Varying a nanobody against a Streptomyces polyketide cyclase family protein

The target was a Streptomyces protein of the polyketide cyclase / dehydrase and lipid transport family.

Target sequence: MSGSIAQGTSQTHGNTHILHFLVRLPRPMEDVWTAVATPEGIGAWCTAVDVLEPRLDGAVSLRRLGAGRITAWDVDRMAEYTVEGGRLRFHLERDGTAESVLRFTHEFQGEGPTDMDWRRKFEQLIAMLGTDSPV

Starting nanobody, numbered sequentially along the chain: QVQLVESGGGVVQPGRSLRLSCAASGFTGNLLISGWYRQAPGKQRELVARILSQRGFTNYADSVKGRFTISRDNSKNTMYLQMNSLKPEDTAVYYCAALTLNPSKRFNYHWGQGTQVTVSS

Predicted structure:
Amino acid sequence: MSGSIAQGTSQTHGNTHILHFLVRLPRPMEDVWTAVATPEGIGAWCTAVDVLEPRLDGAVSLRRLGAGRITAWDVDRMAEYTVEGGRLRFHLERDGTAESVLRFTHEFQGEGPTDMDWRRKFEQLIAMLGTDSPV
Amino acid sequence: QVQLVESGGGVVQPGRSLRLSCAASGFTGNLLISGWYRQAPGKQRELVARILSQRGFTNYADSVKGRFTISRDNSKNTMYLQMNSLKPEDTAVYYCAALTLNPSKRFNYHWGQGTQVTVSS
Repeated sequence: MSGSIAQGTSQTHGNTHILHFLVRLPRPMEDVWTAVATPEGIGAWCTAVDVLEPRLDGAVSLRRLGAGRITAWDVDRMAEYTVEGGRLRFHLERDGTAESVLRFTHEFQGEGPTDMDWRRKFEQLIAMLGTDSPV
Repeated sequence: QVQLVESGGGVVQPGRSLRLSCAASGFTGNLLISGWYRQAPGKQRELVARILSQRGFTNYADSVKGRFTISRDNSKNTMYLQMNSLKPEDTAVYYCAALTLNPSKRFNYHWGQGTQVTVSS
């Protein structure tokens, strides 16, 4: 099975925007964790990471998305980055023995990535996690 | 191309120890994760232990916590799995694995051939 973006929504209340996505990924939660919870992983599909201290209340700095603190850190299950003007939550669930669902939320004030911007990034994430044949 | 060669498997009695080694050769500059997986007959391959990133953050399957220790010697490009207090349930083929990030921004797994660990009286 290849990955897919199963759901995308948006809500706006005043200056606050909340974007939700469900992304099906053809890898177990443990592999997806590397993509959303390490500087090298996040940098490959989303944005450069200047700082990531991998623990609750660790420092985090995501280029173009802001700097702040890690407000949830449950290895293989949940990482939440609360930064200036926003919050990004990655919640992973097992979906079979070799697959996962990523529940992603981006809450932000004012200007930020659009629904289409995130869809393009998730397409890169799906491609990054695709399985290449052994050589 | 990265190649991984496991060693240190064997037949041991319950309660004994083994140390597995995984020697990496080829390209090592883009290594993101090193880890051990195992597969028992008739079962799916499962994660045993892994080292995430250069900072050495480790993660273990619940069934091996407190008994197994993963480590890495970067000067030798070698990863180890120290397996203490072995149980018959640990009987499996053990595979080392490495996750790399290639220049095209894709995750690429490399797997060893596997080494058999048998725990029996």

Every structure and outcome here comes from computation, and none from measurement.

The first variant put threonine in place of the binder's Asn59, in CDR2, and tyrosine in place of Leu101, in CDR3. Asn59 had grazed the target's Val75 and Asp76, while Leu101 had rested against its Ala44 and Met128. Together the substitutions brought a large loss of predicted binding, and the starting design stayed. No reliable bound arrangement emerged. Tyrosine may have been too bulky, but the two effects could not be separated.

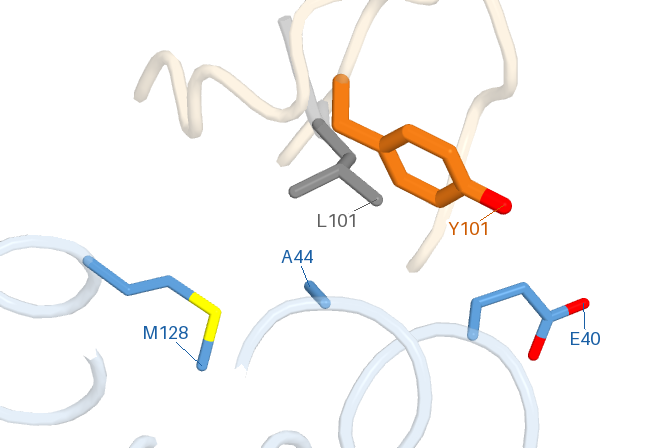
Tyrosine (orange) in place of Leu101 (gray), overlaid on the earlier pose, with target residues Glu40, Ala44 and Met128 in blue. Each close-up shows one of several predicted models, with close polar atoms joined by dashes; a bond that most other predictions lack is treated as absent in the text.

Next came isoleucine in place of Phe57, a CDR2 residue with no consistent target contact. This lowered predicted affinity and was dropped. The binder's placement became uncertain, which the contacts of Phe57 did not explain.

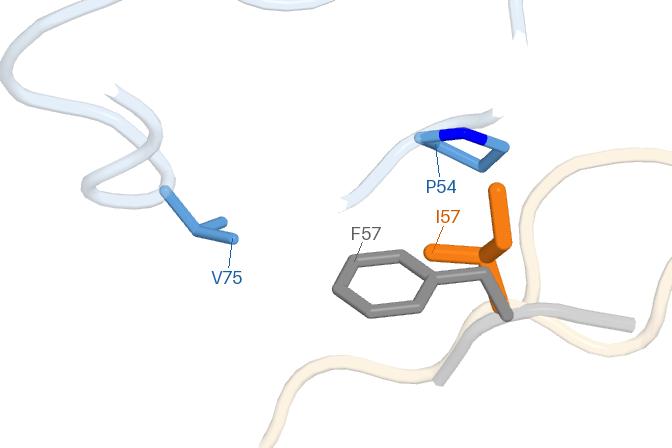
Isoleucine in place of Phe57, overlaid on the earlier pose, with the target's Pro54 and Val75.

Another variant had aspartate in place of Leu101, changing only the side chain that lay against the target's Ala44 and Met128. It was predicted to be a far looser binder than the starting design, and it found no convincing pose. A charged carboxylate is costly to strip of water, and these nonpolar neighbors probably offered nothing in return.

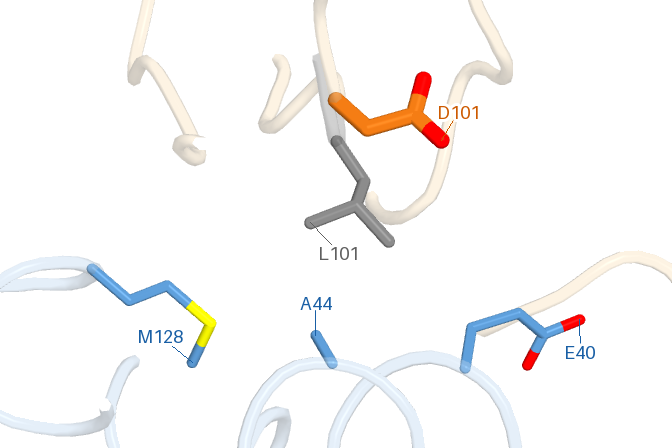
Aspartate in place of Leu101, with the target's Glu40, Ala44 and Met128.

The binder's Arg55, in CDR2, had no lasting contact with the target. With glutamine in its place, the result was an improvement in predicted binding, and this became the best design so far. Gln55 brushed the target's Pro39 and Leu52. Such light contact hardly explained the gain, though a shorter, neutral side chain may have sat more comfortably beside these nonpolar residues.

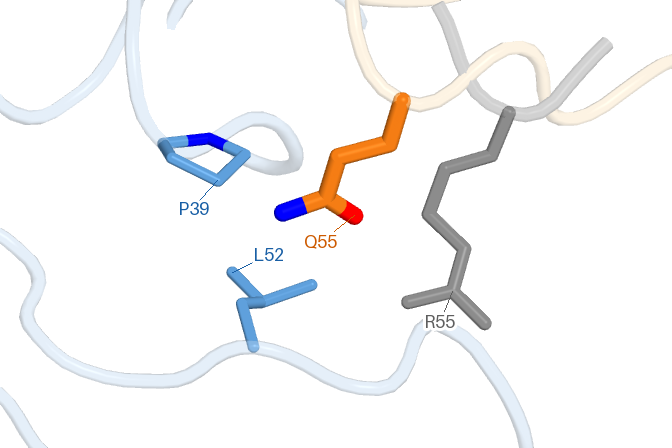
Glutamine in place of Arg55, with the target's Pro39 and Leu52.

With Gln55 carried forward, methionine went in place of Leu101, the partner of the target's Ala44 and Met128. Computed affinity fell, so leucine stayed. Met101 kept the contact with Ala44 but lost the one with Met128. Being nonpolar was apparently not enough, and leucine's branched shape may have been what let it reach both.

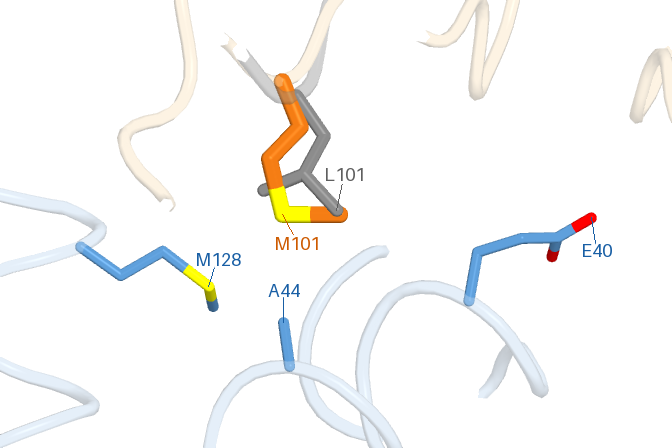
Methionine in place of Leu101, with the target's Glu40, Ala44 and Met128.

Further along CDR3, proline was tried in place of Arg106, which had hydrogen-bonded to the backbone of the target's Ala127 and leaned on its Thr131. The modelled binder was far weaker than the best design so far and had no dependable pose. Proline cannot donate a hydrogen bond and restricts the backbone, so it may have both removed an anchor and distorted the loop.

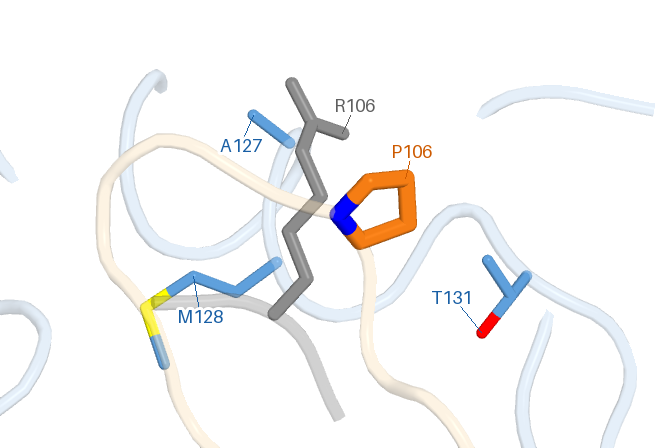
Proline in place of Arg106, with the target's Ala127, Met128 and Thr131.

In CDR2, Gln54 used its backbone to hydrogen-bond to the target's Glu40. Putting arginine in its place produced essentially no change in predicted binding, and glutamine was retained. Arg54 formed a salt bridge with the same glutamate. Pairing charges means giving up some water and side-chain freedom, which may have cancelled the attraction.

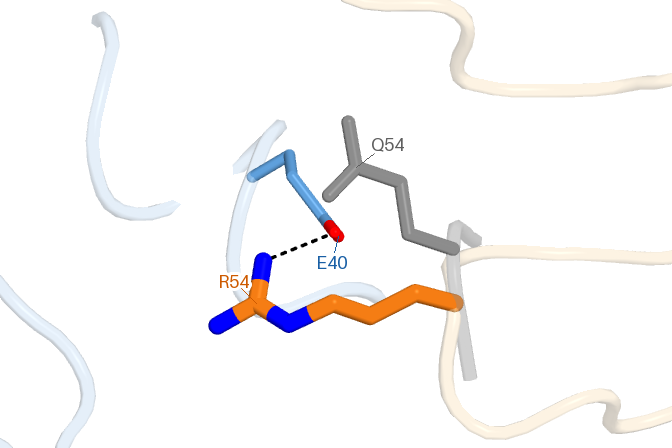
Arginine in place of Gln54, with the target's Glu40.

In CDR1, asparagine went in place of Ile33, which had sat against Thr34 on a target helix. This raised predicted affinity, and Asn33 joined Gln55 in the best design so far. The asparagine hydrogen-bonded to Thr34, and the binder's Arg50 regained a hydrogen bond to the backbone of the target's Glu30. Threonine carries a hydroxyl as well as a methyl group, so a polar partner may have suited it better.

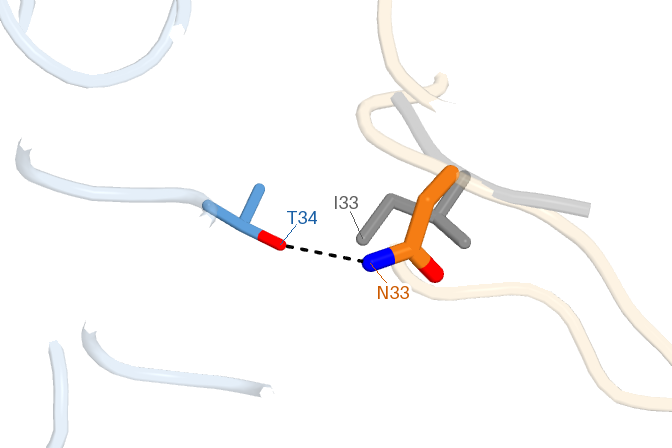
Asparagine in place of Ile33, with the target's Thr34.

Next door, glutamine was evaluated in place of Leu32, which by then touched the target's Thr34 and Glu40. The variant was predicted to bind more loosely and was set aside. Gln32 still lay against Glu40 but no longer met Thr34. Leucine probably made a better cover for the carbon-rich parts of these side chains than a polar amide did.

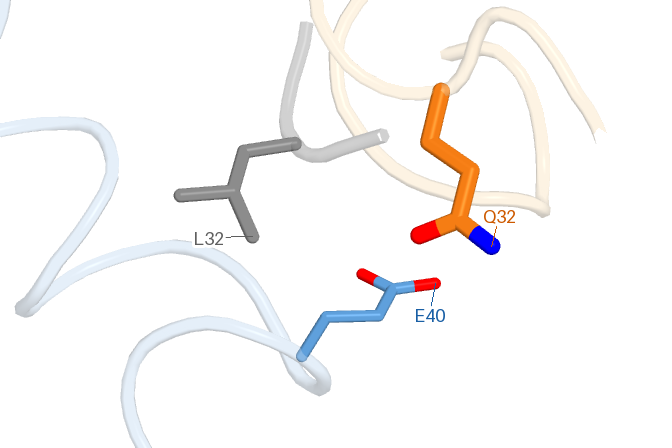
Glutamine in place of Leu32, with the earlier binder overlaid on the new pose beside the target's Glu40.

The binder's Arg50, in CDR2, formed a salt bridge with the target's Asp76, lay along its Glu30 and hydrogen-bonded to that residue's backbone. With tyrosine in its place, the result was a steep loss of predicted binding, so arginine stayed. The variant had no well-defined position on the target. A rigid, neutral ring presumably could not stand in for a long, positive side chain at this acidic patch.

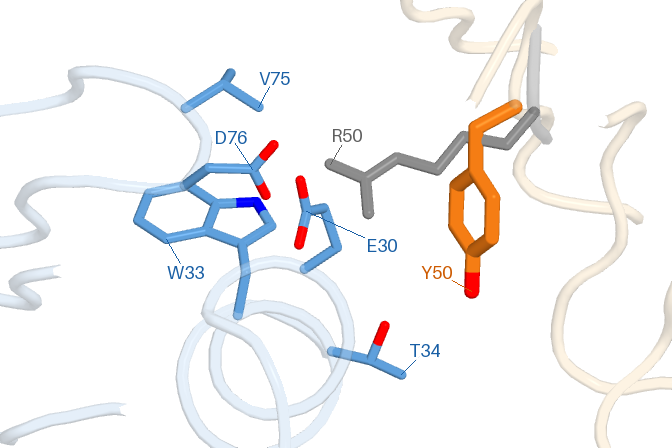
Tyrosine in place of Arg50, overlaid on the earlier pose, with the target's Glu30, Trp33 and Asp76.

Valine then went in place of Phe107, in CDR3. The phenylalanine had nestled against the target's Thr34, Ala35, Met128 and Leu129, with a hydrogen bond joining its backbone to that of Met128. The substitution left predicted affinity about level and was not adopted. Val107 lost Thr34 and Ala35 but kept the other contacts, and its backbone gained a hydrogen bond to the target's Arg27. The ring thus seemed dispensable.

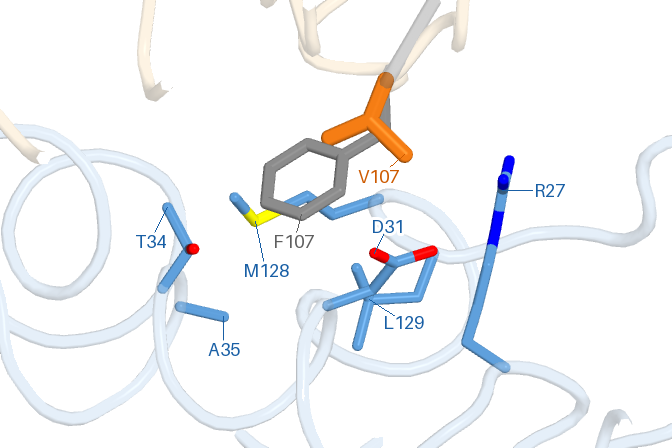
Valine in place of Phe107, with the target's Arg27, Thr34, Ala35, Met128 and Leu129.

Tryptophan in place of Phe107 presented a larger ring to the same patch. This binder was predicted to be about as tight as the best design so far, and phenylalanine again stayed. Trp107 preserved the old contacts and also reached the target's Asp31. With both smaller and larger residues tolerated, the backbone bond they shared may have mattered more than bulk.

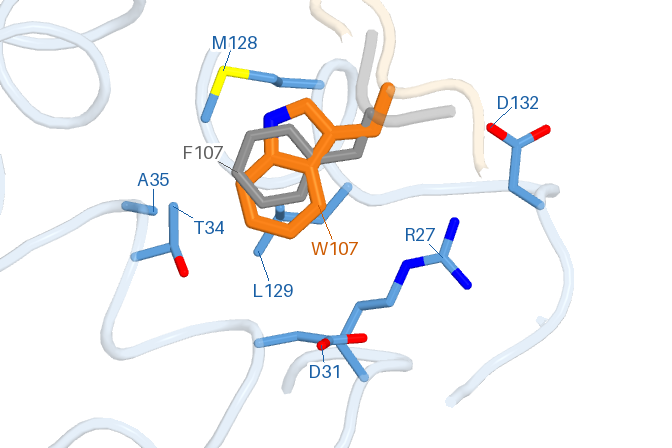
Tryptophan in place of Phe107, with the target's Asp31, Thr34, Ala35, Met128 and Leu129.

Lysine in place of Arg50 offered a different positive group to the target's Glu30 and Asp76. The result was a loss of computed binding, and the substitution was discarded. Lys50 kept the salt bridge and the hydrogen bond but no longer lay snugly against Glu30. Charge seemed to do part of the job, with arginine's broad, flat tip supplying the rest.

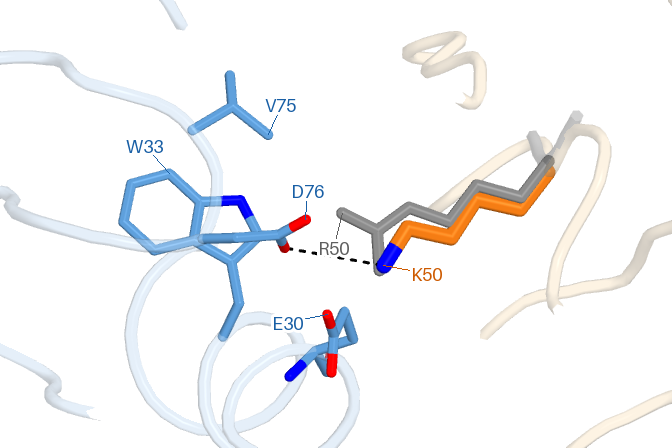
Lysine in place of Arg50, with the target's Glu30, Trp33, Val75 and Asp76.

Leucine in place of Arg50 set a nonpolar side chain where arginine had engaged those two acidic residues. It cut predicted affinity sharply and was not kept. No trustworthy pose was found. Like tyrosine, leucine could not form the salt bridge, which probably explained why both fared worse than lysine.

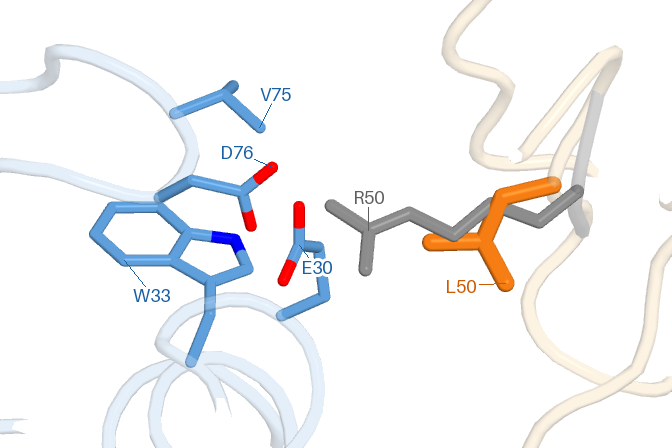
Leucine in place of Arg50, overlaid on the earlier pose, with the target's Glu30 and Asp76.

The next variant combined serine in place of Asn33 with threonine in place of Phe107. Asn33 had hydrogen-bonded to the target's Thr34, and Phe107 had touched its Thr34, Ala35, Met128 and Leu129. The resulting binder was predicted to be tighter and became the best design so far.

Ser33 only skimmed Thr34. Thr107 stayed against Met128, kept the bond between their backbones, and added hydrogen bonds to the Met128 backbone and the target's Arg27. Elsewhere, the binder's Leu32 and Leu99 let go of Thr34, while its Tyr37 and Lys105 met the target's Pro134 and Ala44, respectively. Smaller side chains may have let the binder settle differently, but neither substitution was tested alone, so the credit belonged to the pair.

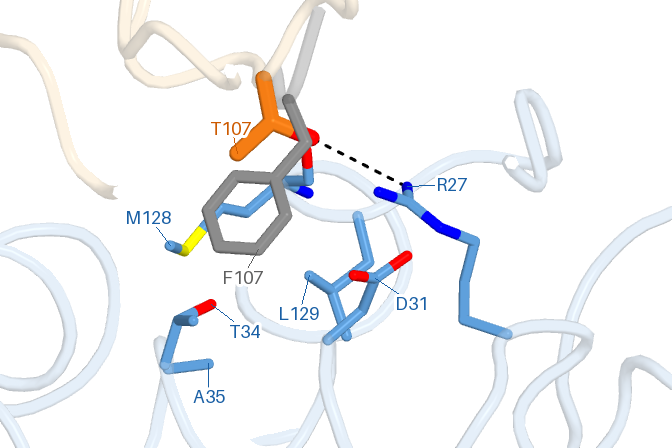
Threonine in place of Phe107, with the target's Arg27, Thr34, Met128 and Leu129.

On that background, arginine went in place of Leu32, which now rested only against the target's Glu40. Predicted binding dropped heavily, and leucine remained. Despite the opposite charge nearby, the variant had no credible pose. Taken with the glutamine result, this suggested that the position needed a compact, nonpolar side chain.

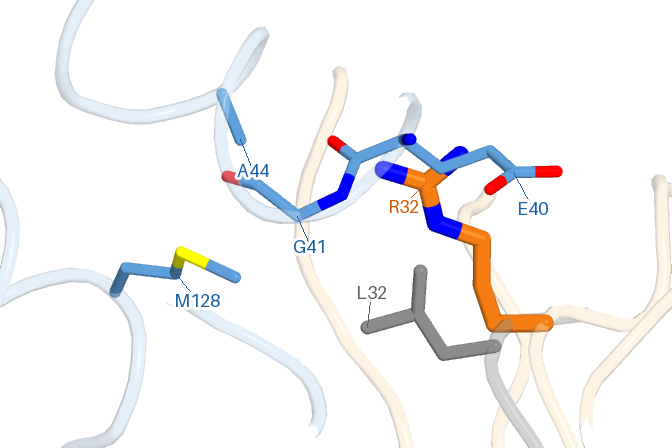
Arginine in place of Leu32, overlaid on the earlier pose, with the target's Glu40, Gly41, Ala44 and Met128.

In CDR3, tryptophan went in place of Tyr109, which had hydrogen-bonded to the target's Asp31 and pressed against both Asp31 and Pro134. This greatly lowered predicted affinity, so tyrosine stayed. Trp109 held on to Asp31 but lost Pro134. The binder's Tyr37 also left Pro134, and its Leu47 and Arg50 stopped resting on the target's Glu30, although its Leu99 returned to Thr34. The larger ring may have nudged the binder out of position, loosening contacts well beyond the substitution.

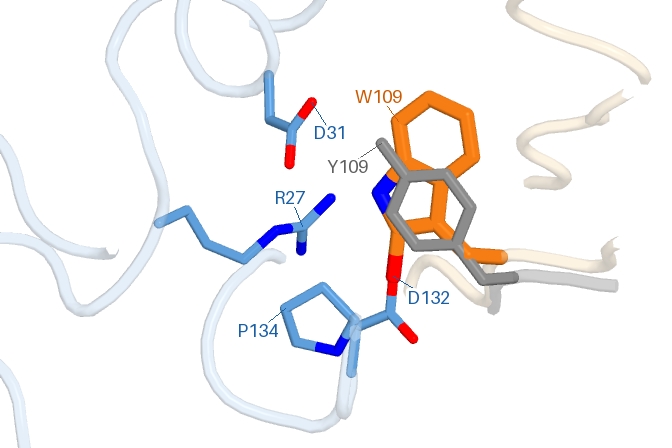
Tryptophan in place of Tyr109, with the target's Arg27, Asp31, Asp132 and Pro134.

The best design overall carried serine in place of Ile33, glutamine in place of Arg55 and threonine in place of Phe107. It was predicted to bind far better than the starting design, with a confidently modelled interface.

Its sequence: QVQLVESGGGVVQPGRSLRLSCAASGFTGNLLSSGWYRQAPGKQRELVARILSQQGFTNYADSVKGRFTISRDNSKNTMYLQMNSLKPEDTAVYYCAALTLNPSKRTNYHWGQGTQVTVSS

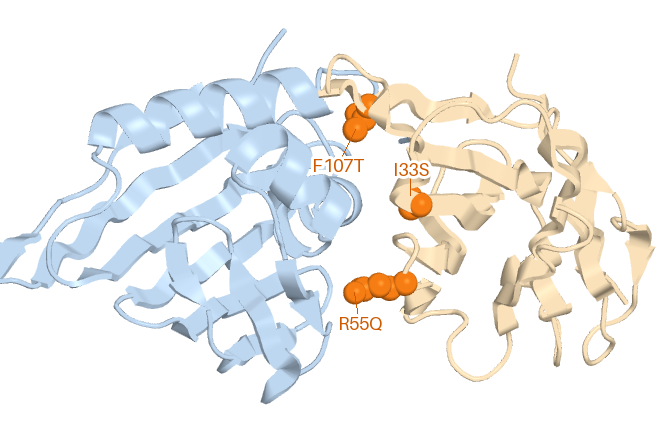
The final complex, with the target pale blue, the binder pale orange and the side chains that differ from the start as orange spheres.

The predictions favored a binder with arginine at position 50, facing the target's Glu30 and Asp76. Lysine was a partial substitute, and the neutral residues tried were much poorer. They favored leucine at 101, against the target's Ala44 and Met128, and leucine at 32, even though its partner was the acidic Glu40. Tyrosine suited position 109, spanning the target's Asp31 and Pro134, and arginine suited 106, where it bonded to the target's backbone at Ala127. Phenylalanine, which ended up against the target's Val75, was preferred to isoleucine at 57.

The predicted gains came from neutral, polar side chains. One was glutamine at 55, which in the final model lay against the target's Pro39 and hydrogen-bonded to its backbone at Leu52. The others were asparagine at 33 or, better, serine there paired with threonine at 107. Position 107 accepted a range of sizes, always keeping its backbone bond to the target's Met128. The models argued against charged or polar replacements for the two leucines, proline at 106 and tryptophan at 109, and they gave no clear reward for an extra salt bridge at 54 or a bigger ring at 107.